Researcher: This site on a bacterial CYTH domain-containing protein is a greasy patch between helix and strands, bordered by charges. How does a binder cover the hydrocarbon while accommodating the rim?

The target is: MLEIEKRGFLTEKQYNHLLYFLEKNGESLGADDKDVVYYIYPDKLLKAVHNISKGDAKISLKMNKIGTGSVFPETEVFFLEDDFDKIKLIIGEIAKPDKVMEGIQKRKNFIYKDCEFAIKWSKEWNYHFEIEILVKNKNEVNNAEKKLEIIAEELGIKILTENELKEFTKKAEERATKDSSKDTS

The starting 94-residue minibinder is: GEEEAREAFEELLELMSPEDQERMQQYMEIEDDDYRSVAFAPEAARMYYEQAETPEEGDAKLAALLDALENQSPGDQLIYILASLKEAAEEAAS

A model of the two together, with the target as the first chain:
């Protein structure tokens, strides 16, 4: 299965309208709202995530690549929702991060015309959306991309070009990681 | 060091269900010392609160654990956490 995904920005007005439209005309897949705590170190990023919508908690570790030869996958450990505050206390006392940041990430998911929509907000990305289709093989990719463009045009939303998406994603990740790793007292 | 942590881990596993054993094995495979301790410590905290007669008893045990871990190396922290988990598991079995 191949995933064809497109993203775009929304004004607040477009965001509210699109949510209302999809609630009425699509199939709701629920929310995926999260409270994310970033624990920032010189060579790694540790996250504690409370999924408010699903009622769980997790820790996630991503190692920064330093020098040559070592790549560490992201490791996730799941906990009960009720443990989230204790997890935060433990990390702060045991691992002693350089900086701590916390932020809300909002997401509501839908199916509309066989496409998956995620209608999203966060401080770094502001109002935005993702739309995707799964296809079985490469022969279907061009038709799937055309379908997504047609649906976006019908909904009055704009899909970012691949270059625009790469540039924005890079900047958003740099702000969430590098700017947050600097501590000013 | 690492041999001592592995011995403590093996003893802990003998007290755990198959599901808990699988989860704990995944924690032990974590290469980063800080993250490994951060994975194990909440398990100890959970047992403290499950066994406590009052929330204050759980709070006291967690505070004592964190105080004991202060200023220890990551390797020594792991050994202490594993020993604390084993002690809590032994008490639950009695």
């Amino acid at each position: 299965m191949l995933e064809i995904e497109k993203r775009g920005f929304l004004t607040e007005k477009q965001y509210n309208h699109l949510l209302y439209f999809l609630e009425k005309n699509g199939e709701s897949l629920g929310a995926d709202d999260k409270d994310v705590v970033y624990y920032i170190y010189p060579d790694k990023l540790l996250k504690a995530v409370h999924n408010i919508s699903k009622g769980d908690a997790k820790i996630s570790l991503k190692m920064n690549k330093i020098g040559t030869g070592s790549v560490f996958p992201e490791t996730e450990v799941f906990f009960l929702e009720d443990d989230f505050d204790k997890i935060k206390l433990i990390i702060g006392e045991i691992a002693k991060p350089d900086k701590v940041m916390e932020g809300i990430q909002k997401r509501k998911n839908f199916i509309y015309k066989d496409c998956e929509f995620a209608i999203k907000w966060s401080k770094e990305w502001n109002y935005h959306f993702e739309i995707e289709i799964l296809v079985k093989n490469k022969n279907e990719v061009n038709n799937a991309e055309k379908k997504l463009e047609i649906i976006a045009e019908e909904l009055g939303i704009k899909i970012l070009t691949e270059n625009e998406l790469k540039e924005f994603t890079k900047k958003a990740e740099e702000r969430a990681t590098k700017d947050s790793s600097k501590d000013t007292s | 060091g690492e041999e001592e942590a592995r011995e403590a881990f093996e003893e802990l596993l003998e007290l755990m269900s198959p599901e808990d054993q699988e989860r704990m094995q995944q924690y032990m495979e974590i290469e980063d010392d800080d993250y490994r301790s951060v994975a194990f410590a909440p398990e100890a905290a959970r047992m403290y609160y499950e066994q406590a007669e009052t929330p204050e008893e759980g709070d006291a045990k967690l505070a004592a654990l964190l105080d004991a871990l202060e200023n220890q190396s990551p390797g020594d922290q792991l050994i202490y956490i594993l020993a604390s988990l084993k002690e809590a598991a032994e008490e639950a079995a009695s």

Modeller: The structures are computed, and every binding outcome is a prediction drawn from them, with nothing measured. Binder helix 3 lies across the patch, and helix 4 flanks it. Mutations always refer to the binder.

Researcher: With Ala41Trp/Leu62Pro, is the binder stronger or weaker?

Modeller: Predicted much weaker, with no reliable placement. Both original residues touch target Ile90. Tryptophan may crowd it, and proline may disrupt helix 4.

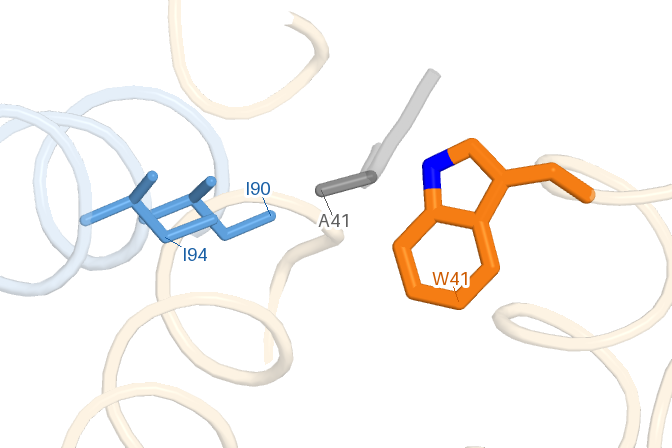
Ala41Trp overlaid on the earlier pose near target Ile90 and Ile94, with the old side chain gray, the new orange and target residues blue. Throughout, dashed lines are the polar contacts of just the one model drawn; a bond that most other predictions lack is treated as absent in the text.

Researcher: What's the likely effect of Tyr35Phe/Ser37Thr/Ala45Lys?

Modeller: Likely a large loss, leaving the docking uncertain. Tyr35 lies against target Leu46 and Leu61 and hydrogen-bonds to the backbone of target Ile59 and Thr75. Phenylalanine lacks its hydroxyl, but the other two mutations enlarge residues at the helical edge, so blame is unclear.

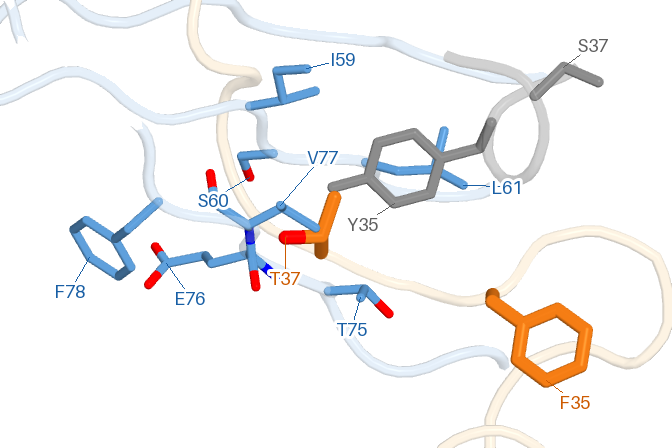
Tyr35Phe/Ser37Thr overlaid on the earlier pose near target Ile59, Leu61 and Thr75.

Researcher: How does Tyr35Trp/Ser37Tyr/Ala45Trp change affinity?

Modeller: Probably lowers it sharply, and no dependable complex emerges. Ser37 and Ala45 only graze target Ile94 and Ile90, respectively. Three bulkier aromatics may exceed the available room.

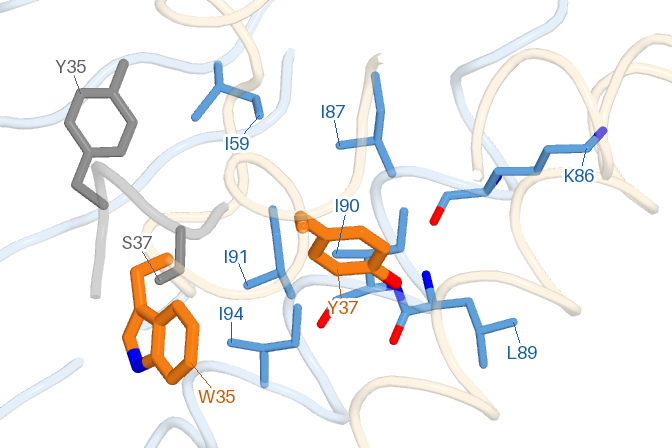
Tyr35Trp/Ser37Tyr overlaid on the earlier pose near target Ile59, Ile90 and Ile94.

Researcher: Does binding rise after Tyr35Phe/Ala44Val?

Modeller: Yes, it is predicted to rise, making this the running best. Phe35 gives up the hydrogen bonds and nestles among target Tyr41, Lys44, Leu46 and Leu61, while Val44 makes no steady contact. The hydroxyl seems dispensable, which casts suspicion on Thr37 or Lys45 in the earlier phenylalanine design.

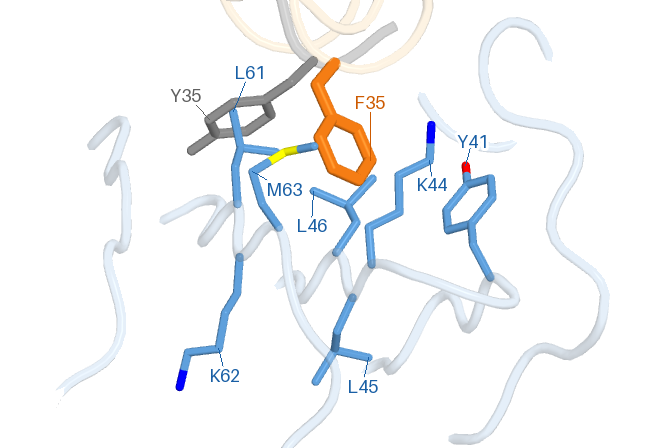
Tyr35Phe beside target Tyr41, Lys44, Leu46 and Leu61.

Researcher: After Tyr27Phe/Ala41Val/Leu66Asn, how well does it bind?

Modeller: Probably less well than the running best. Phe27 and Val41 keep their partners, target Val77 and Ile90. Asn66 loses target Leu89, and its polar amide may cover that helix less comfortably than leucine.

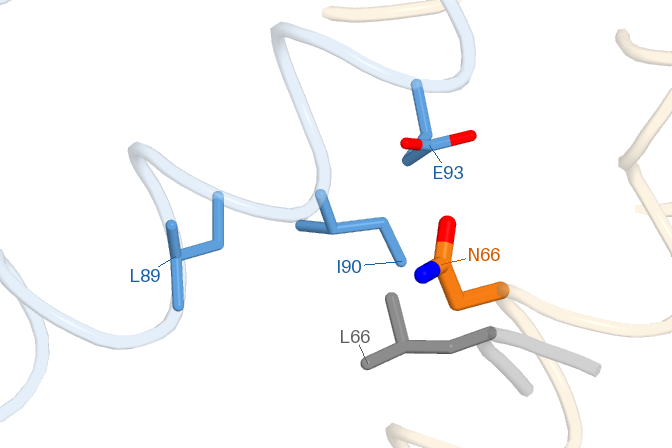
Leu66Asn beside target Leu89, Ile90 and Glu93.

Researcher: Is Leu62His/Glu70Asp stronger or weaker?

Modeller: Predicted far weaker. Yet His62 keeps leucine's contacts and adds a hydrogen bond to the backbone of target Lys86. Asp70, still near like-charged target Glu93, gains a salt bridge to target Lys96. These contacts don't explain the loss, though burying polar histidine may be costly.

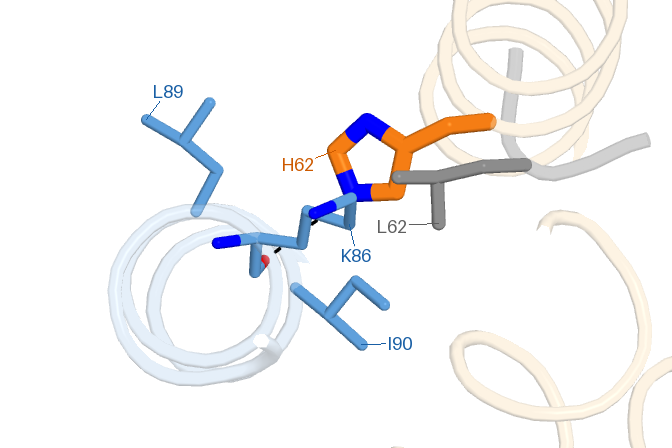
Leu62His beside target Lys86, Leu89 and Ile90.

Researcher: What should I expect from Asp32Gln/Val38Ile/Leu66Met?

Modeller: Likely a large loss, with no trustworthy docking. Gln32 cannot keep aspartate's salt bridge to target Lys44. Isoleucine may overfill Val38's place among target Ile59, Ile91 and Ile94, and methionine reshapes the contact with target Leu89 and Ile90.

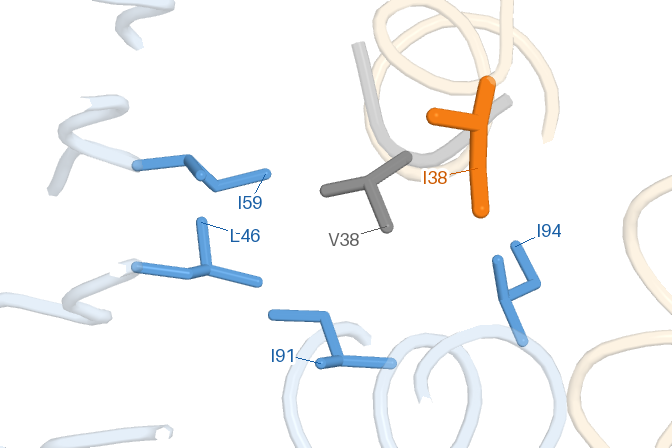
Val38Ile overlaid on the earlier pose among target Leu46, Ile59, Ile91 and Ile94.

Researcher: How does Arg6Glu/Arg46Asp/Tyr48Trp affect affinity?

Modeller: Probably raises it, and this becomes the running best. Arg46 only brushes target Leu80 and Asp83. Asp46 meets target Phe79 and Leu80 and hydrogen-bonds to the latter's backbone, perhaps offsetting repulsion from target Asp83. Glu6 and Trp48 have no lasting target contact but could help indirectly.

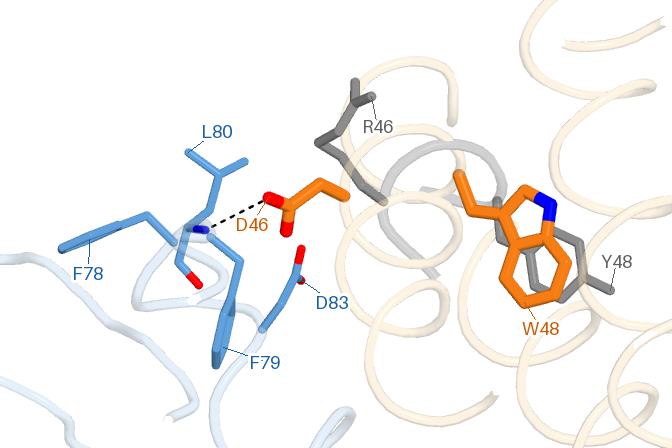
Arg46Asp/Tyr48Trp with target Phe79, Leu80 and Asp83.

Researcher: Does Val38Leu/Tyr49His increase binding?

Modeller: No, predicted binding falls steeply and the placement becomes unreliable. Val38 sits between target Leu46 and Ile94, where leucine may be too long. Histidine also offers less surface than Tyr49 lays against target Asp83 and Lys86.

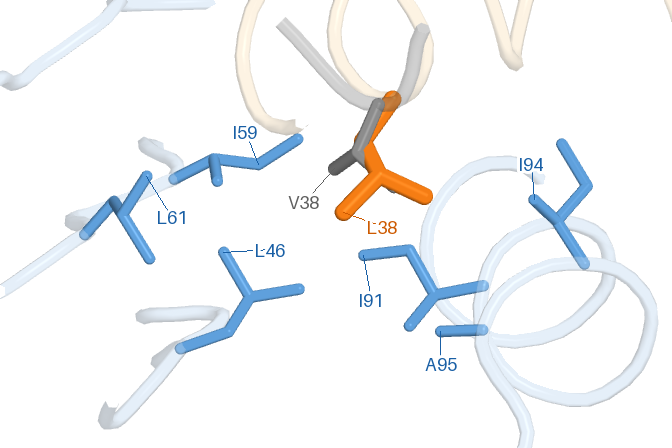
Val38Leu among target Leu46, Ile91 and Ile94.

Researcher: How well does it bind after Asp32Phe/Leu69Tyr?

Modeller: Probably far less well, with no convincing arrangement. Phe32 removes the charge paired with target Lys44, and tyrosine may be too bulky where Leu69 covers target Ile94.

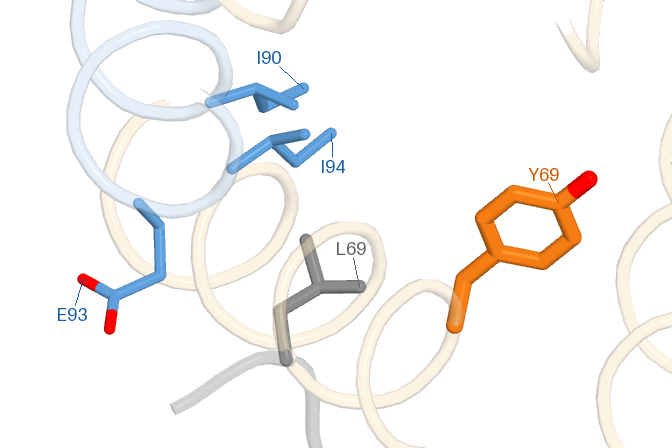
Leu69Tyr overlaid on the earlier pose near target Ile90, Glu93 and Ile94.

Researcher: Would you call Val38Arg/Asp46Gln stronger or weaker?

Modeller: Much weaker in the prediction, and its position is unresolved. Arginine brings a long, charged side chain to valine's hydrophobic seat. Glutamine may also disturb Asp46's hydrogen bond to target Leu80.

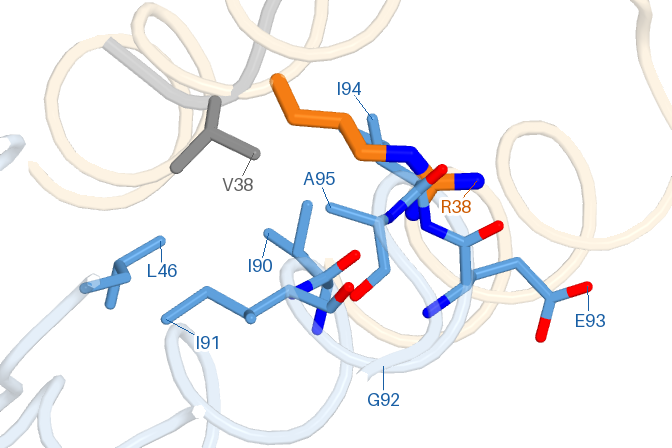
Val38Arg overlaid on the earlier pose near target Leu46, Ile91 and Ile94.

Researcher: What's the likely result of Tyr27Arg/Glu70Arg?

Modeller: Likely a large loss, without a credible complex. Arg70 might be expected to relieve repulsion from target Glu93, but the design also removes the helix 2 ring resting on target Thr75 and Val77. Their effects can't be separated.

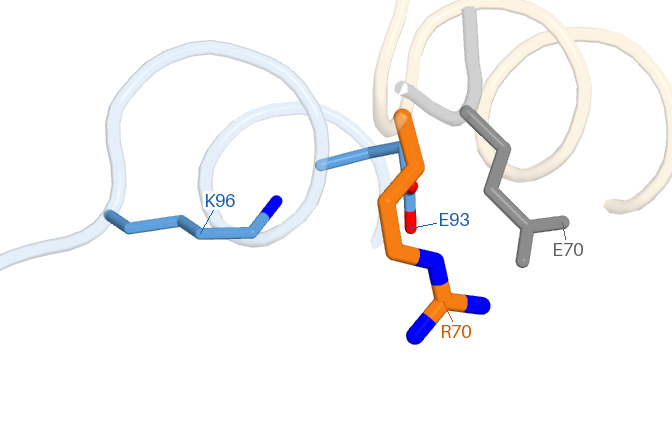
Glu70Arg overlaid on the earlier pose near target Glu93 and Lys96.

Researcher: What does Phe35Asp/Glu53Asp/Ala60Glu do to affinity?

Modeller: Probably lowers it greatly, leaving the docking in doubt. Binder positions 53 and 60 have no steady target contact to lose. The likeliest cause is putting a small charge where Phe35 fills the space among target Tyr41, Leu46, Leu61 and Met63.

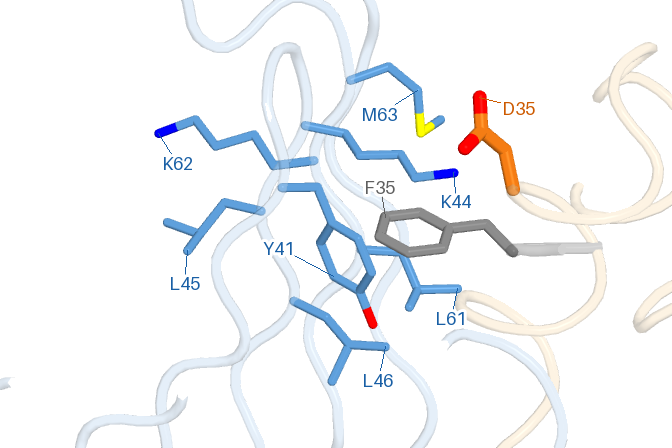
Phe35Asp overlaid on the earlier pose near target Tyr41, Leu46, Leu61 and Met63.

Researcher: Does binding rise with Ser37Met/Leu66Arg/Leu69Glu?

Modeller: No, it is predicted to drop sharply, with no settled orientation. The two leucines cover target Leu89, Ile90 and Ile94, which charged replacements probably suit poorly. Met37 also adds bulk beside target Ile94.

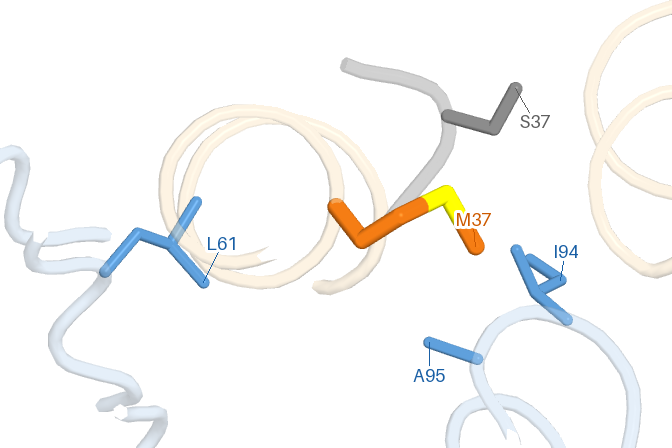
Ser37Met overlaid on the earlier pose near target Leu61, Ile94 and Ala95.

Researcher: After Glu31Asn/Leu69Thr, how well does it bind?

Modeller: Probably much less well, and the placement is uncertain. Glu31, in a loop, has no persistent target partner, so suspicion falls on shorter, more polar Thr69 uncovering target Ile94.

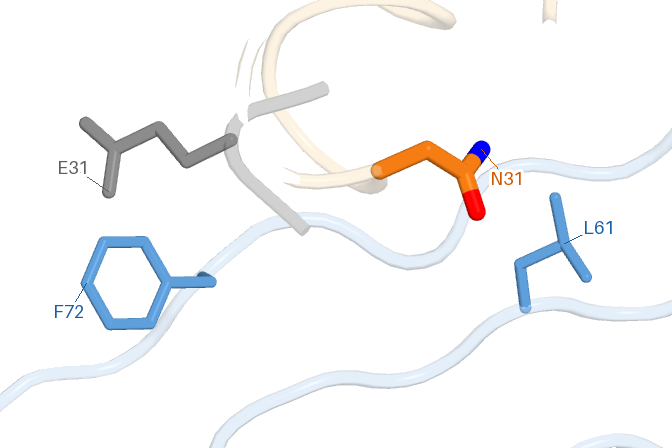
Glu31Asn overlaid on the earlier pose near target Leu61 and Phe72.

Researcher: Does Pro42Val/Met47Leu make a stronger or weaker binder?

Modeller: Predicted stronger, so it becomes the running best. Pro42 touches target Ile59, Val77, Phe79 and Ile87, whereas Val42 meets target Phe79 and Asp83. Leu47 makes no steady contact. The binder shifts, and Phe35 trades target Tyr41 and Lys44 for target Ile59 and Thr75. Removing proline may let helix 3 seat better, though neither mutation is tested alone.

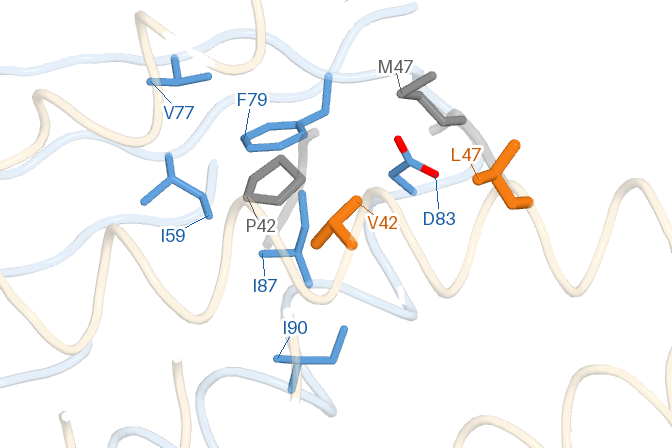
Pro42Val/Met47Leu with target Ile59, Val77, Phe79 and Asp83.

Researcher: What's the likely effect of Ala41Lys/Ala45Val?

Modeller: Likely a large loss, with no dependable docking. Lysine puts a charge where Ala41 faces target Ile90. Valine, at a position that skims target Lys86, adds bulk and favors helices less than alanine.

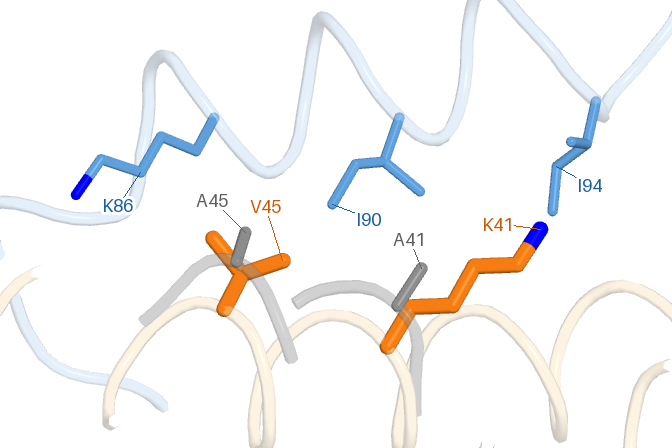
Ala41Lys/Ala45Val near target Lys86, Ile90 and Ile94.

Researcher: How does Tyr27Leu/Ala41Ile/Val42Asn change affinity?

Modeller: Probably leaves it about unchanged, so the running best stands. Leu27 keeps target Val77, Ile41 reaches target Ile94 as well as Ile90, and Asn42 adds hydrogen bonds to target Asp83 and Lys86. However, Leu66 loses target Leu89 and Ile90, so gains and losses may cancel.

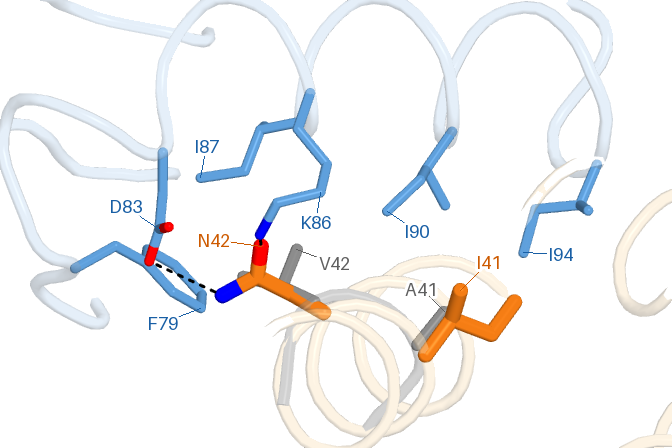
Val42Asn/Ala41Ile near target Asp83, Lys86, Ile90 and Ile94.

Researcher: Which design is best overall?

Modeller: The one combining Tyr35Phe/Ala44Val, Arg6Glu/Arg46Asp/Tyr48Trp and Pro42Val/Met47Leu. It has a confidently modelled interface and is predicted to bind far better than the start.

Its sequence is: GEEEAEEAFEELLELMSPEDQERMQQYMEIEDDDFRSVAFAVEVADLWYEQAETPEEGDAKLAALLDALENQSPGDQLIYILASLKEAAEEAAS

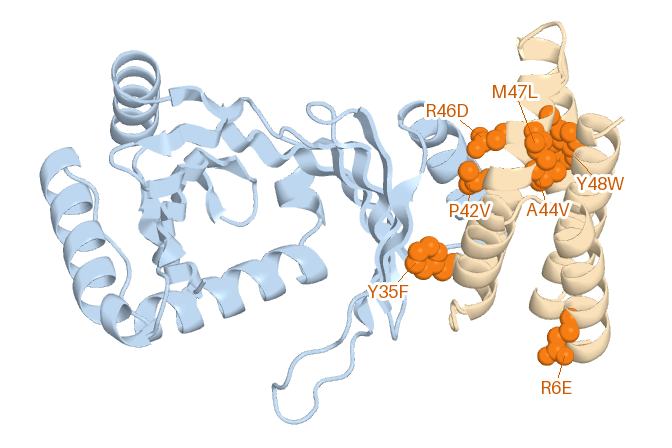
The final complex, with the target pale blue, the binder pale orange and mutated side chains as orange spheres.

Researcher: What does this target want from a binder?

Modeller: The predictions favor a close-fitting hydrophobic center. Binder Phe35 lies against the strands at target Leu46, Ile59 and Leu61, with Tyr27 nearby on target Val77. Compact Val38 and Ala41, with leucines 62, 66 and 69, cover the target helix from Leu89 to Ile94, and Val42 meets target Phe79. At the rim, they favor binder Asp32 and Asp34 pairing with target Lys44, and binder Asp46 and Tyr49 meeting target Lys86.

Since the mutations come in groups, these preferences are inferences. Binder positions 27, 41 and 42 show some latitude. The predictions argue against enlarging binder positions 37, 38 or 45, putting charge in the center, or trading the helix 4 leucines for polar residues, even when that adds a hydrogen bond.